# A nanobody at the surface of arsenate reductase

An arginine projects from a helix of arsenate reductase, a positive charge in a site otherwise rich in leucines and acidic side chains. This surface was the target for a series of nanobody variants. Every structure here was computed, and every verdict on binding is a prediction drawn from a modeled interface, not a measurement.

Target sequence: MLELYQHPTCSTCKAARKWLDEHEVEYHAINMIDAPPTKETLIHLIEQSKLPVIRFFNTSGNRYRELGLKTVVPNLDIEEAAALLATDGMLIKRPLLTDGKRTTLGFKEPDYEAAWGKETKN

Starting nanobody: EVQLVESGGGLVQPGRSLTLSCAASGFTISNNLMGWYRQAPGKQRELVAAIDEGTGFYADSVKGRFTISRDNAKNSIYLQMNSLRPEDTALYYCALYVSRSSSGLGESYMYWGQGTQVTVSS

In silico complex, binder last:
């Protein structure tokens, strides 16, 4: 089952939900402010993604900038990054869509088509 | 009223150590991200170290030399600064980051202390 960590008023999240609905892809939307992914979940997702941990941070976001995280985040290992991301869902790159095996961060239509469209029979 | 009071700054020779303290009042810090920031003359304020529960996060420039810690019984955080260098000369600020979810709406605020001066010079 696809889980979509998102924020209802985020324009990028709205675009992702629209794409998923139009392509008849089933998903469970989670408000990542109320129910952010746990540290353990984030460790798993980061490990499986094989992406640098910075890709999971909303580096253009106000919370990231206000905390001054650019001096710290490049030096974090996976456990440290997951711990920090779990403190505030606004720090996490959104939308985050996962089936537990594959994860996409943010929304770009070609990326969604490659990751979710072909395998969902739409 | 939330107040943060820093202490422990001073003039020290290169290679020496200092411990900074930040005592909080009007707020119980045990569940919040806190940090130490510094501002050198002519520079922008930068995050030096942050702590969430028992996990510390560090800027590259201080990793291995500085240690942040928390004492919940004293409602305080500390910064142990070892192997001090002239480049560490700055006004050091304690900060408390408060993030709250209210019906799916994120709110945040930063509280700042007045700062304590650290000068590393022969």

Residues are numbered sequentially along each chain, not by an antibody scheme. In the starting model, the binder's CDR3 loop met that arginine, Arg63, along with target Ile33, Asp34 and Asp88. CDR1, CDR2 and the framework covered a patch that included target Leu67, Val72, Leu76 and Leu84. Each trial altered the best design so far, called the reference, and was judged against it.

## 1. G106S

All told, the G106S variant was predicted to bind the target more strongly. Gly106, in CDR3, had reached target Arg63 through its backbone alone. Serine kept that hydrogen bond, added one from its hydroxyl, and lay against target Ile33 and Met90. These gains apparently outweighed hydrogen bonds lost by binder Tyr97, Ser99 and Ser101. The variant became the reference.

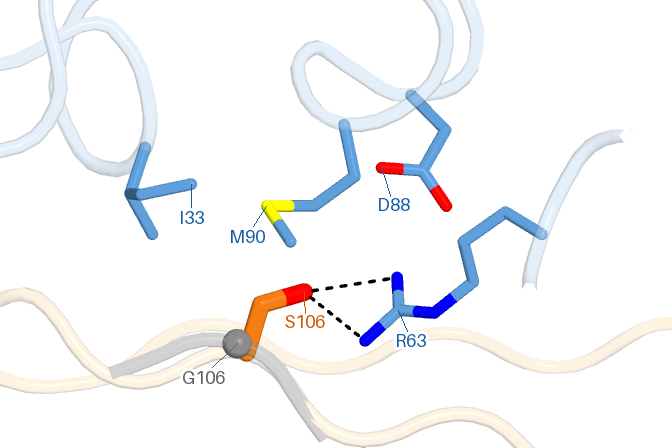
G106S, with the old residue in gray, the new in orange, and target Ile33, Arg63, Asp88 and Met90 in blue. Throughout, dashed lines are the polar contacts of just the one model drawn; the text goes by what most predictions agree on, which may be fewer bonds.

## 2. F57N

Put simply, F57N was predicted to make the binder stick far less tightly. Phe57, in CDR2, had rested on target Val72, Leu76, Glu80 and Leu84, a largely hydrophobic surface that a small polar amide would probably cover poorly. The variant could not be placed reliably on the target, and phenylalanine stayed.

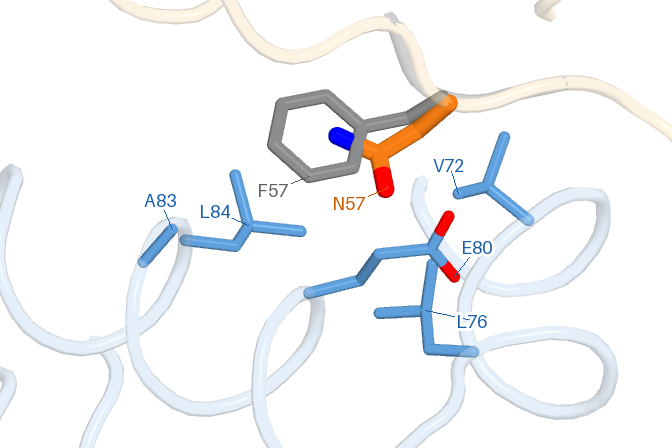
F57N laid onto the reference pose, with target Val72, Leu76, Glu80 and Leu84.

## 3. F57I

In the F57I variant, the binder's predicted hold on the target was essentially unchanged. Isoleucine lost target Val72 but still met Leu76, Glu80 and Leu84. Binder Thr55 gained contacts, while Leu47 and Ser106 lost some. Hydrophobic character seemed to matter more here than an aromatic ring, but the swap was not adopted.

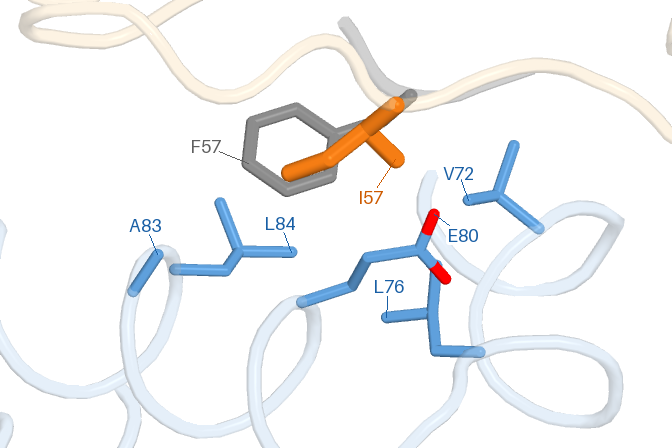
F57I beside target Val72, Leu76, Glu80 and Leu84.

## 4. L105A

Overall, the L105A variant was computed to bind about as well as the reference, which stood. Leu105, in CDR3, only grazed target Ile33, and alanine did the same. A hydrophobic side chain that buries little surface presumably has little to lose by being trimmed.

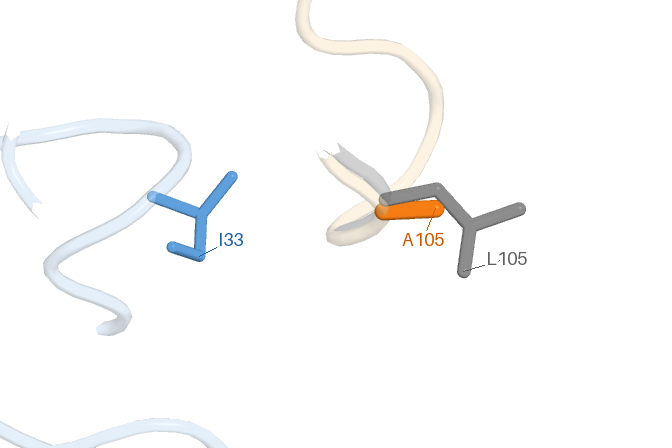
L105A near target Ile33.

## 5. F57E

In short, F57E was expected to make the binder stick much less tightly. No dependable bound arrangement emerged, and the swap was dropped. In the place of Phe57, a carboxylate would face the target's leucines and Glu80, so loss of hydration and charge repulsion were both plausible costs.

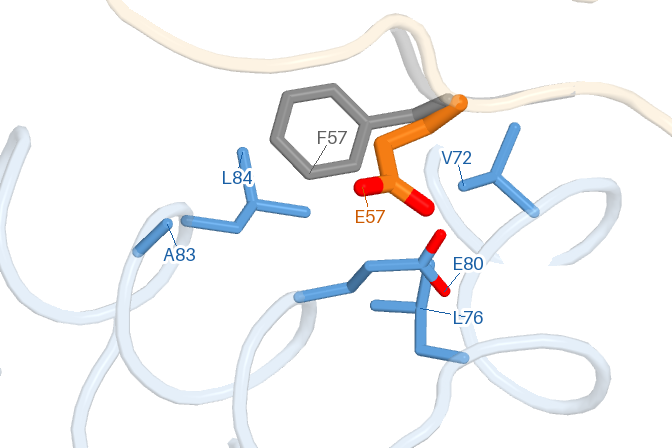
F57E superimposed on the reference pose, with target Leu76, Glu80 and Leu84.

## 6. D52Y

In the D52Y variant, the binder's modeled hold was stronger. This CDR2 position touched target Thr87 before and after. Elsewhere, binder Ser99 regained its hydrogen bond to target Asp88, and binder Asp60 lost contact with target Asn75. The contacts explained little, though removing a negative charge near an acidic surface may have helped. The variant became the reference.

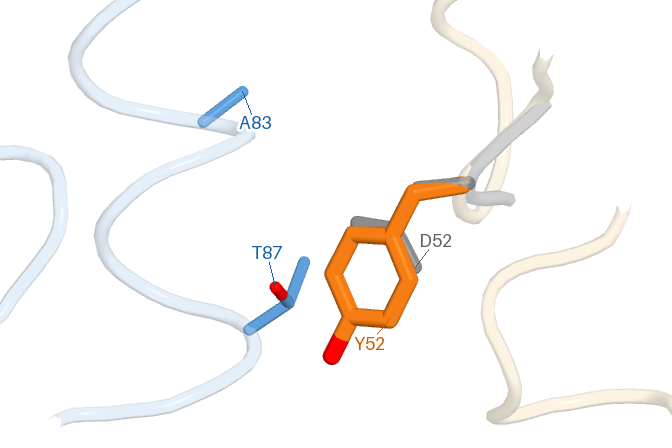
D52Y with target Ala83 and Thr87.

## 7. F57Y and Y97Q

All told, the variant with F57Y and Y97Q was predicted to bind far more weakly. Tyr57 met the same target residues as phenylalanine had. In CDR3, Gln97 stayed against target Leu67 but lacked the tyrosine's hydrogen bond to Asp88. Bonds from binder Ser99 to target Asp88 and from the binder's Ser106 backbone to target Arg63 also disappeared. This cast suspicion on Y97Q, although neither swap was tested alone. Both were discarded.

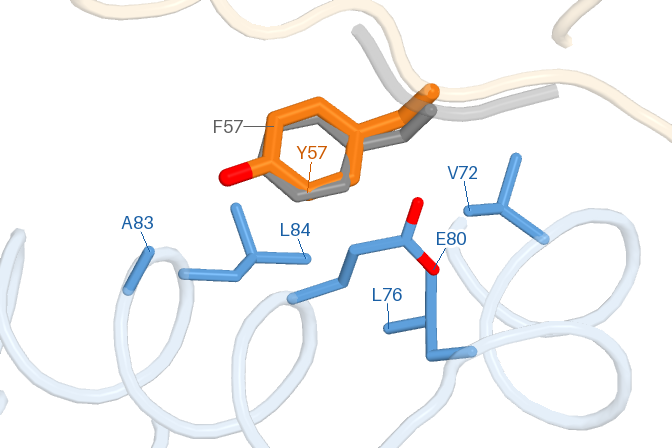
F57Y against target Val72, Leu76, Glu80 and Leu84.

## 8. S99A and S108N

Put simply, S99A with S108N made the binder stick less tightly in the prediction. Within CDR3, Ala99 had no hydroxyl to offer target Asp88, and Asn108 touched target Arg63 without the serine's hydrogen bond. The backbone of binder Ser106 also let go of that arginine. A thinner polar network was a likely cause, but the loss could not be assigned to either swap, and neither was kept.

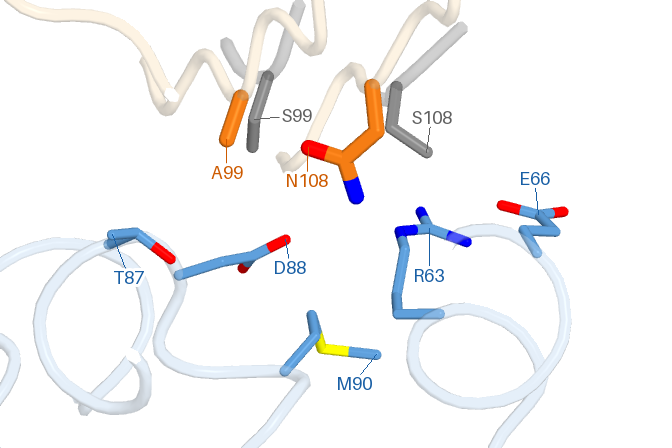
S99A and S108N with target Arg63, Glu66, Thr87 and Asp88.

## 9. F57I

With F57I, now alongside binder Tyr52, the computed hold was again about the same. Isoleucine kept target Glu80 and Leu84 but gave up Val72 and Leu76. Binder Tyr52 gained target Ala83 and Ala86, and binder Leu33 gained target Thr87, perhaps offsetting this and the backbone bonds lost by binder Leu47 and Tyr58. The reference was retained.

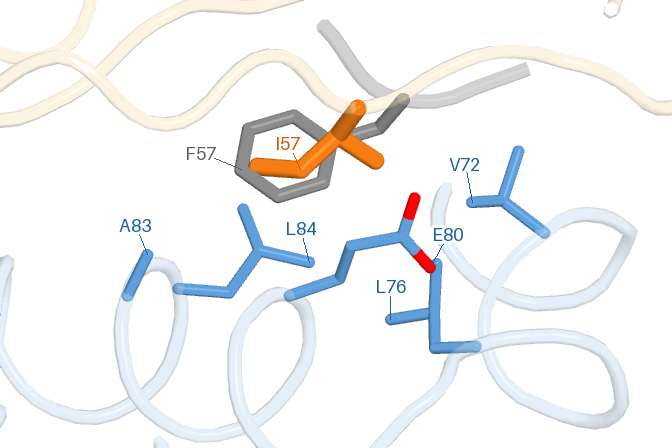
F57I among target Val72, Leu76, Glu80, Ala83 and Leu84.

## 10. L33E and G104D

Taken together, L33E and G104D gave a variant predicted to bind far more weakly. Leu33, in CDR1, had nestled against target Leu67 and Leu84, while the backbone of Gly104, in CDR3, had bonded to target Asp34. The variant had no trustworthy pose and was set aside. Either a charge among leucines or an acid beside an acid could have been responsible.

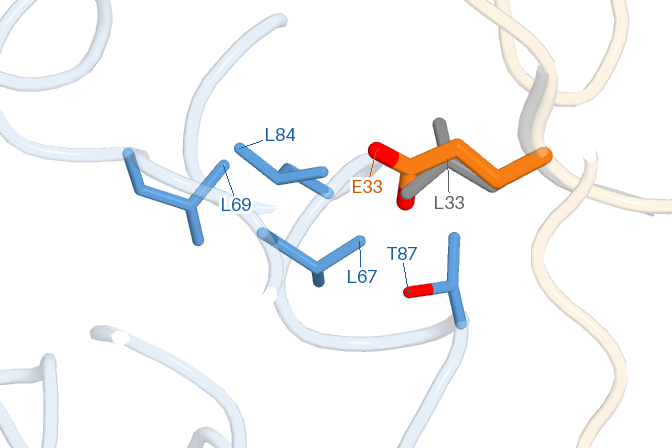
L33E laid onto the reference pose, with target Leu67, Leu69, Leu84 and Thr87.

## 11. S108Q

In brief, S108Q was predicted to make the binder stick less tightly. Glutamine, like serine, touched target Arg63 and hydrogen-bonded to it. However, backbone bonds from binder Ser106 to that arginine and from binder Tyr58 to target Asn75 were lost. The longer side chain may have kept its own bond at the expense of the surrounding fit. Serine stayed.

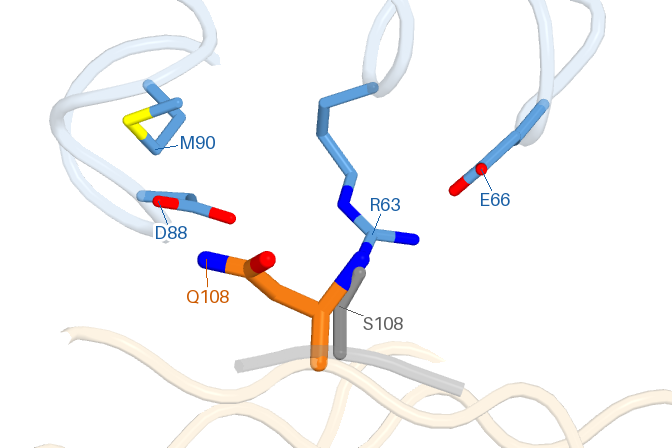
S108Q beside target Arg63, Glu66, Asp88 and Met90.

## 12. S106V

In the S106V variant, the binder's expected hold was weaker. Valine lay against target Ile33 and Met90 but made neither the side-chain nor the backbone hydrogen bond to Arg63. New contacts between binder Tyr97 and the arginine apparently did not compensate, suggesting that polar bonding mattered more than hydrophobic contact at position 106. The swap was rejected.

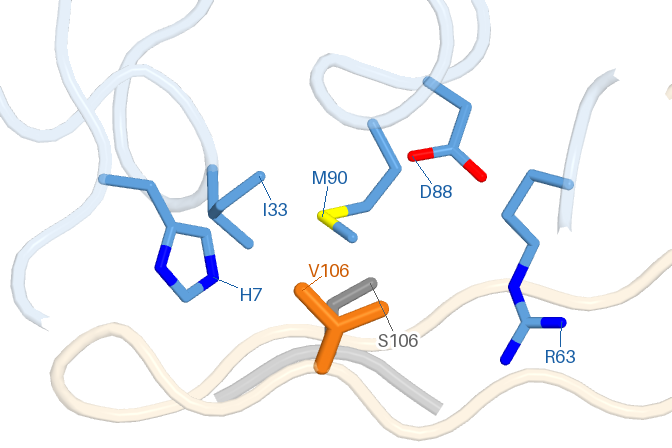
S106V with target Ile33, Arg63, Asp88 and Met90.

## 13. M110Y

On balance, the M110Y variant was computed to bind more weakly. Met110, in CDR3, had leaned on target Leu67, and tyrosine reached Glu66 as well. Meanwhile binder Phe57 lost target Val72, and a backbone bond to target Thr71 passed from binder Leu47 to Asp60. The rigid ring may have shifted the binder where flexible methionine had fitted, and the reference stood.

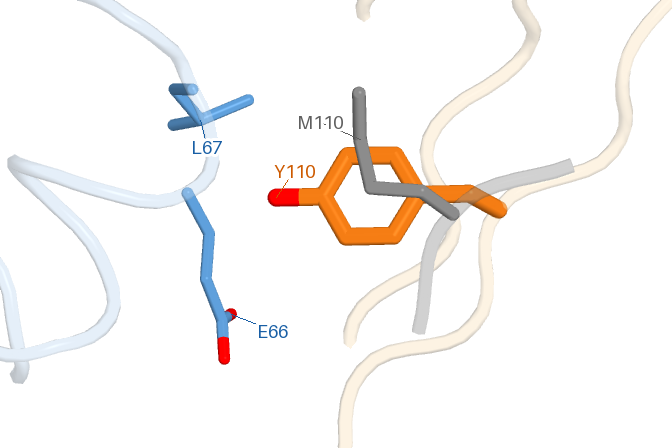
M110Y next to target Glu66 and Leu67.

## 14. Y58I

Put simply, Y58I left the binder predicted to stick much as before. Tyr58, in CDR2, had bonded to target Asn75 through its backbone, whereas isoleucine merely brushed target Thr71 and Val72. Binder Asp60 picked up hydrogen bonds to target Thr71 and Asn75, possibly making up the difference. The swap was not carried forward.

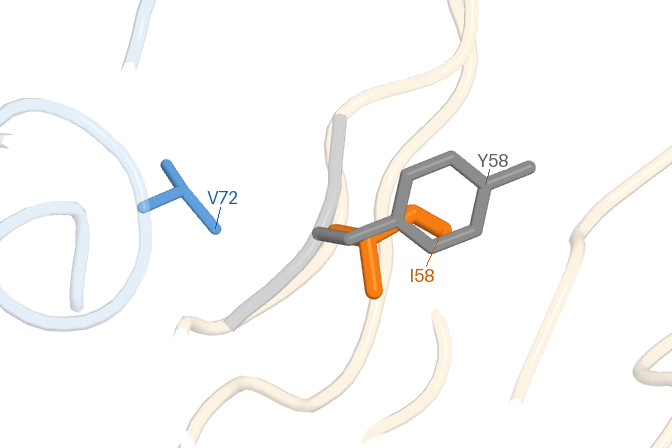
Y58I near target Val72.

## 15. Y52T and L105I

In the variant with Y52T and L105I, the modeled hold was about unchanged. Binder Thr52 still met target Thr87, and binder Ile105 remained at the fringe of target Ile33. Although the swaps were not separated, this fitted the idea that position 52 had gained more from shedding aspartate than from acquiring a ring. Neither was adopted.

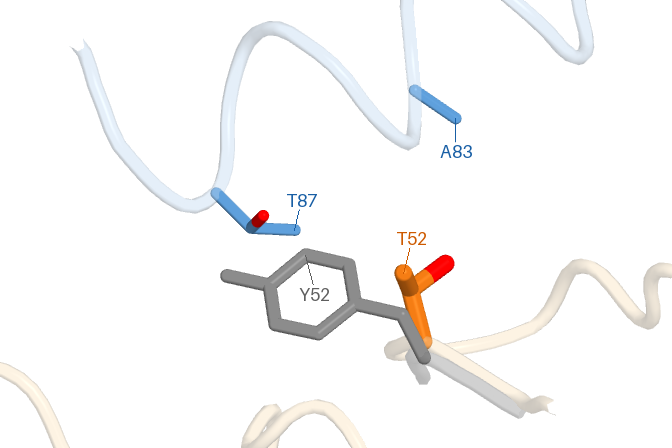
Y52T with target Ala83 and Thr87.

## 16. F57I and S99V

All told, the variant with F57I and S99V was predicted to bind more strongly. Val99 replaced the serine's hydrogen bond to target Asp88 with close packing, while the other contact changes repeated those of trial 9. Since F57I alone had been neutral on this same reference, the gain pointed to S99V, at least in the company of Ile57. A snug nonpolar contact can be worth more than a hydrogen bond that competes with water. Both swaps entered the reference.

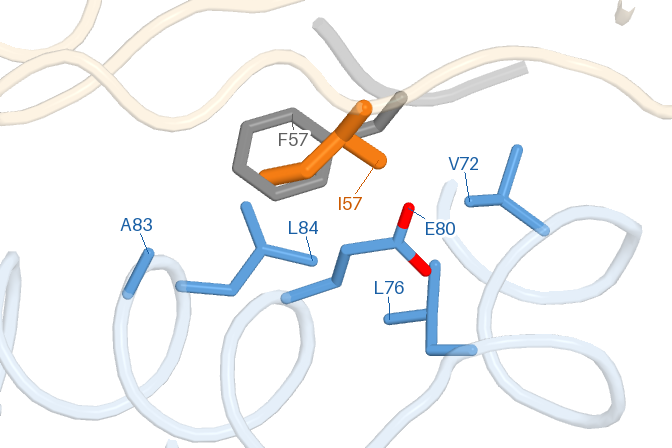
F57I with target Val72, Leu76, Glu80, Ala83 and Leu84.

## 17. T55V and S106D

In short, T55V with S106D was expected to make the binder stick less tightly. In CDR2, Val55 preserved the threonine's packing but lost its hydrogen bonds to target Lys39 and Glu79. Binder Asp106 traded the serine's hydrogen bonds for a salt bridge with target Arg63, which also put its charge close to target Asp88. Either the missing hydroxyl at 55 or the repulsion at 106 could explain the result, and both swaps were dropped.

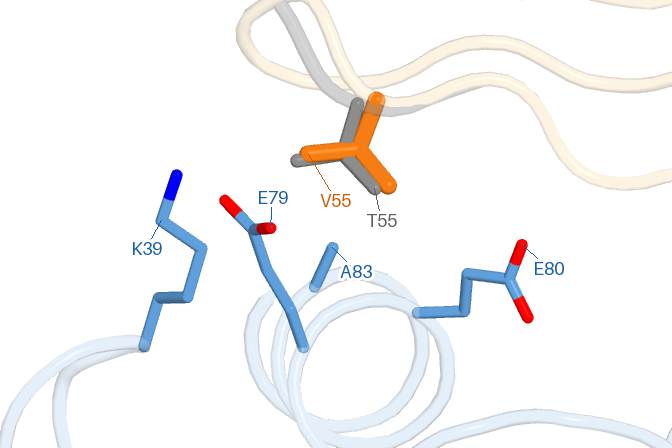
T55V among target Lys39, Glu79, Glu80 and Ala83.

## 18. V99F

In the V99F variant, the binder's predicted hold was far weaker. Phenylalanine rested on target Asp88 just as valine had, so the contacts did not account for the loss. The ring may have been too bulky for the space, or may have shielded the carboxylate from water. Valine stayed.

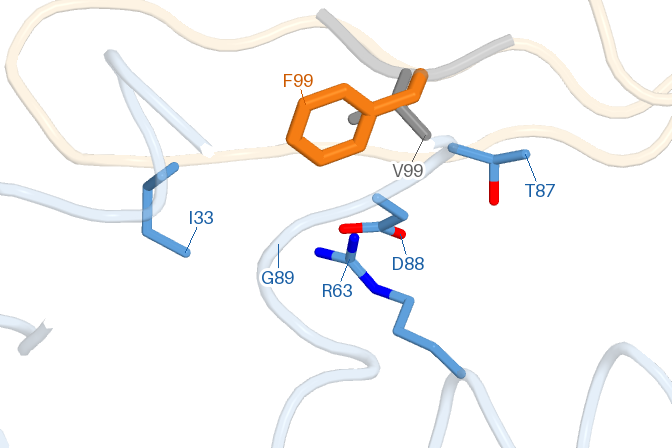
V99F with target Ile33, Arg63, Thr87 and Asp88.

## The resulting design

The best design came from trial 16 and carried D52Y, F57I, S99V and G106S. Its interface was modeled with confidence, and it was predicted to bind far more strongly than the starting nanobody.

Final sequence: EVQLVESGGGLVQPGRSLTLSCAASGFTISNNLMGWYRQAPGKQRELVAAIYEGTGIYADSVKGRFTISRDNAKNSIYLQMNSLRPEDTALYYCALYVVRSSSGLSESYMYWGQGTQVTVSS

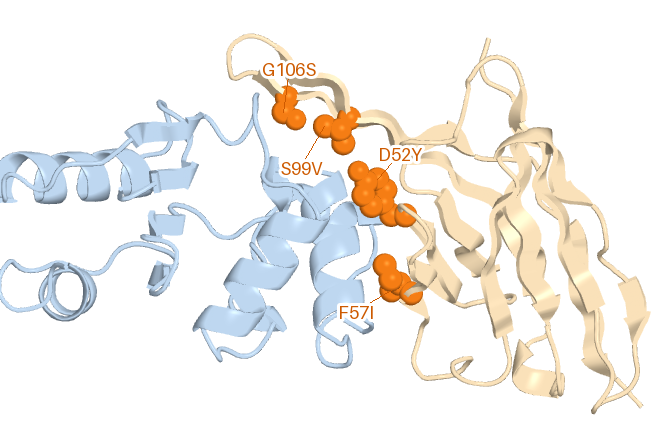
The whole final complex, with the target in pale blue, the binder in pale orange, and side chains that differ from the start as orange spheres.

## What this target asks of a binder

The predictions favored hydrophobic cover for the target's leucine patch. Binder position 57 accepted phenylalanine or isoleucine, but not asparagine or glutamate. Binder Leu33, Tyr37, Tyr97 and Met110 gathered around target Leu67, with methionine preferred to tyrosine at 110. Positions 33 and 97 were changed only in paired swaps, and 37 not at all, so their individual needs were less certain.

Around target Arg63 and Asp88, the predictions favored small side chains: serines at binder 106 and 108 to bond with the arginine, and valine at 99, alongside Ile57, to sit against the aspartate. In CDR2, an uncharged residue seemed to suit position 52, and the hydroxyl of Thr55 engaged target Lys39 and Glu79. Binder positions 58 and 105 tolerated the swaps tried.

The changes to avoid, on these predictions, were polar or charged groups on the leucine patch, a bulky ring at 99, and swaps that cost the backbone of binder residue 106 its bond to target Arg63. Every variant that added an acidic residue was also predicted to bind this acid-rich site more weakly, even the one that formed a salt bridge with its arginine.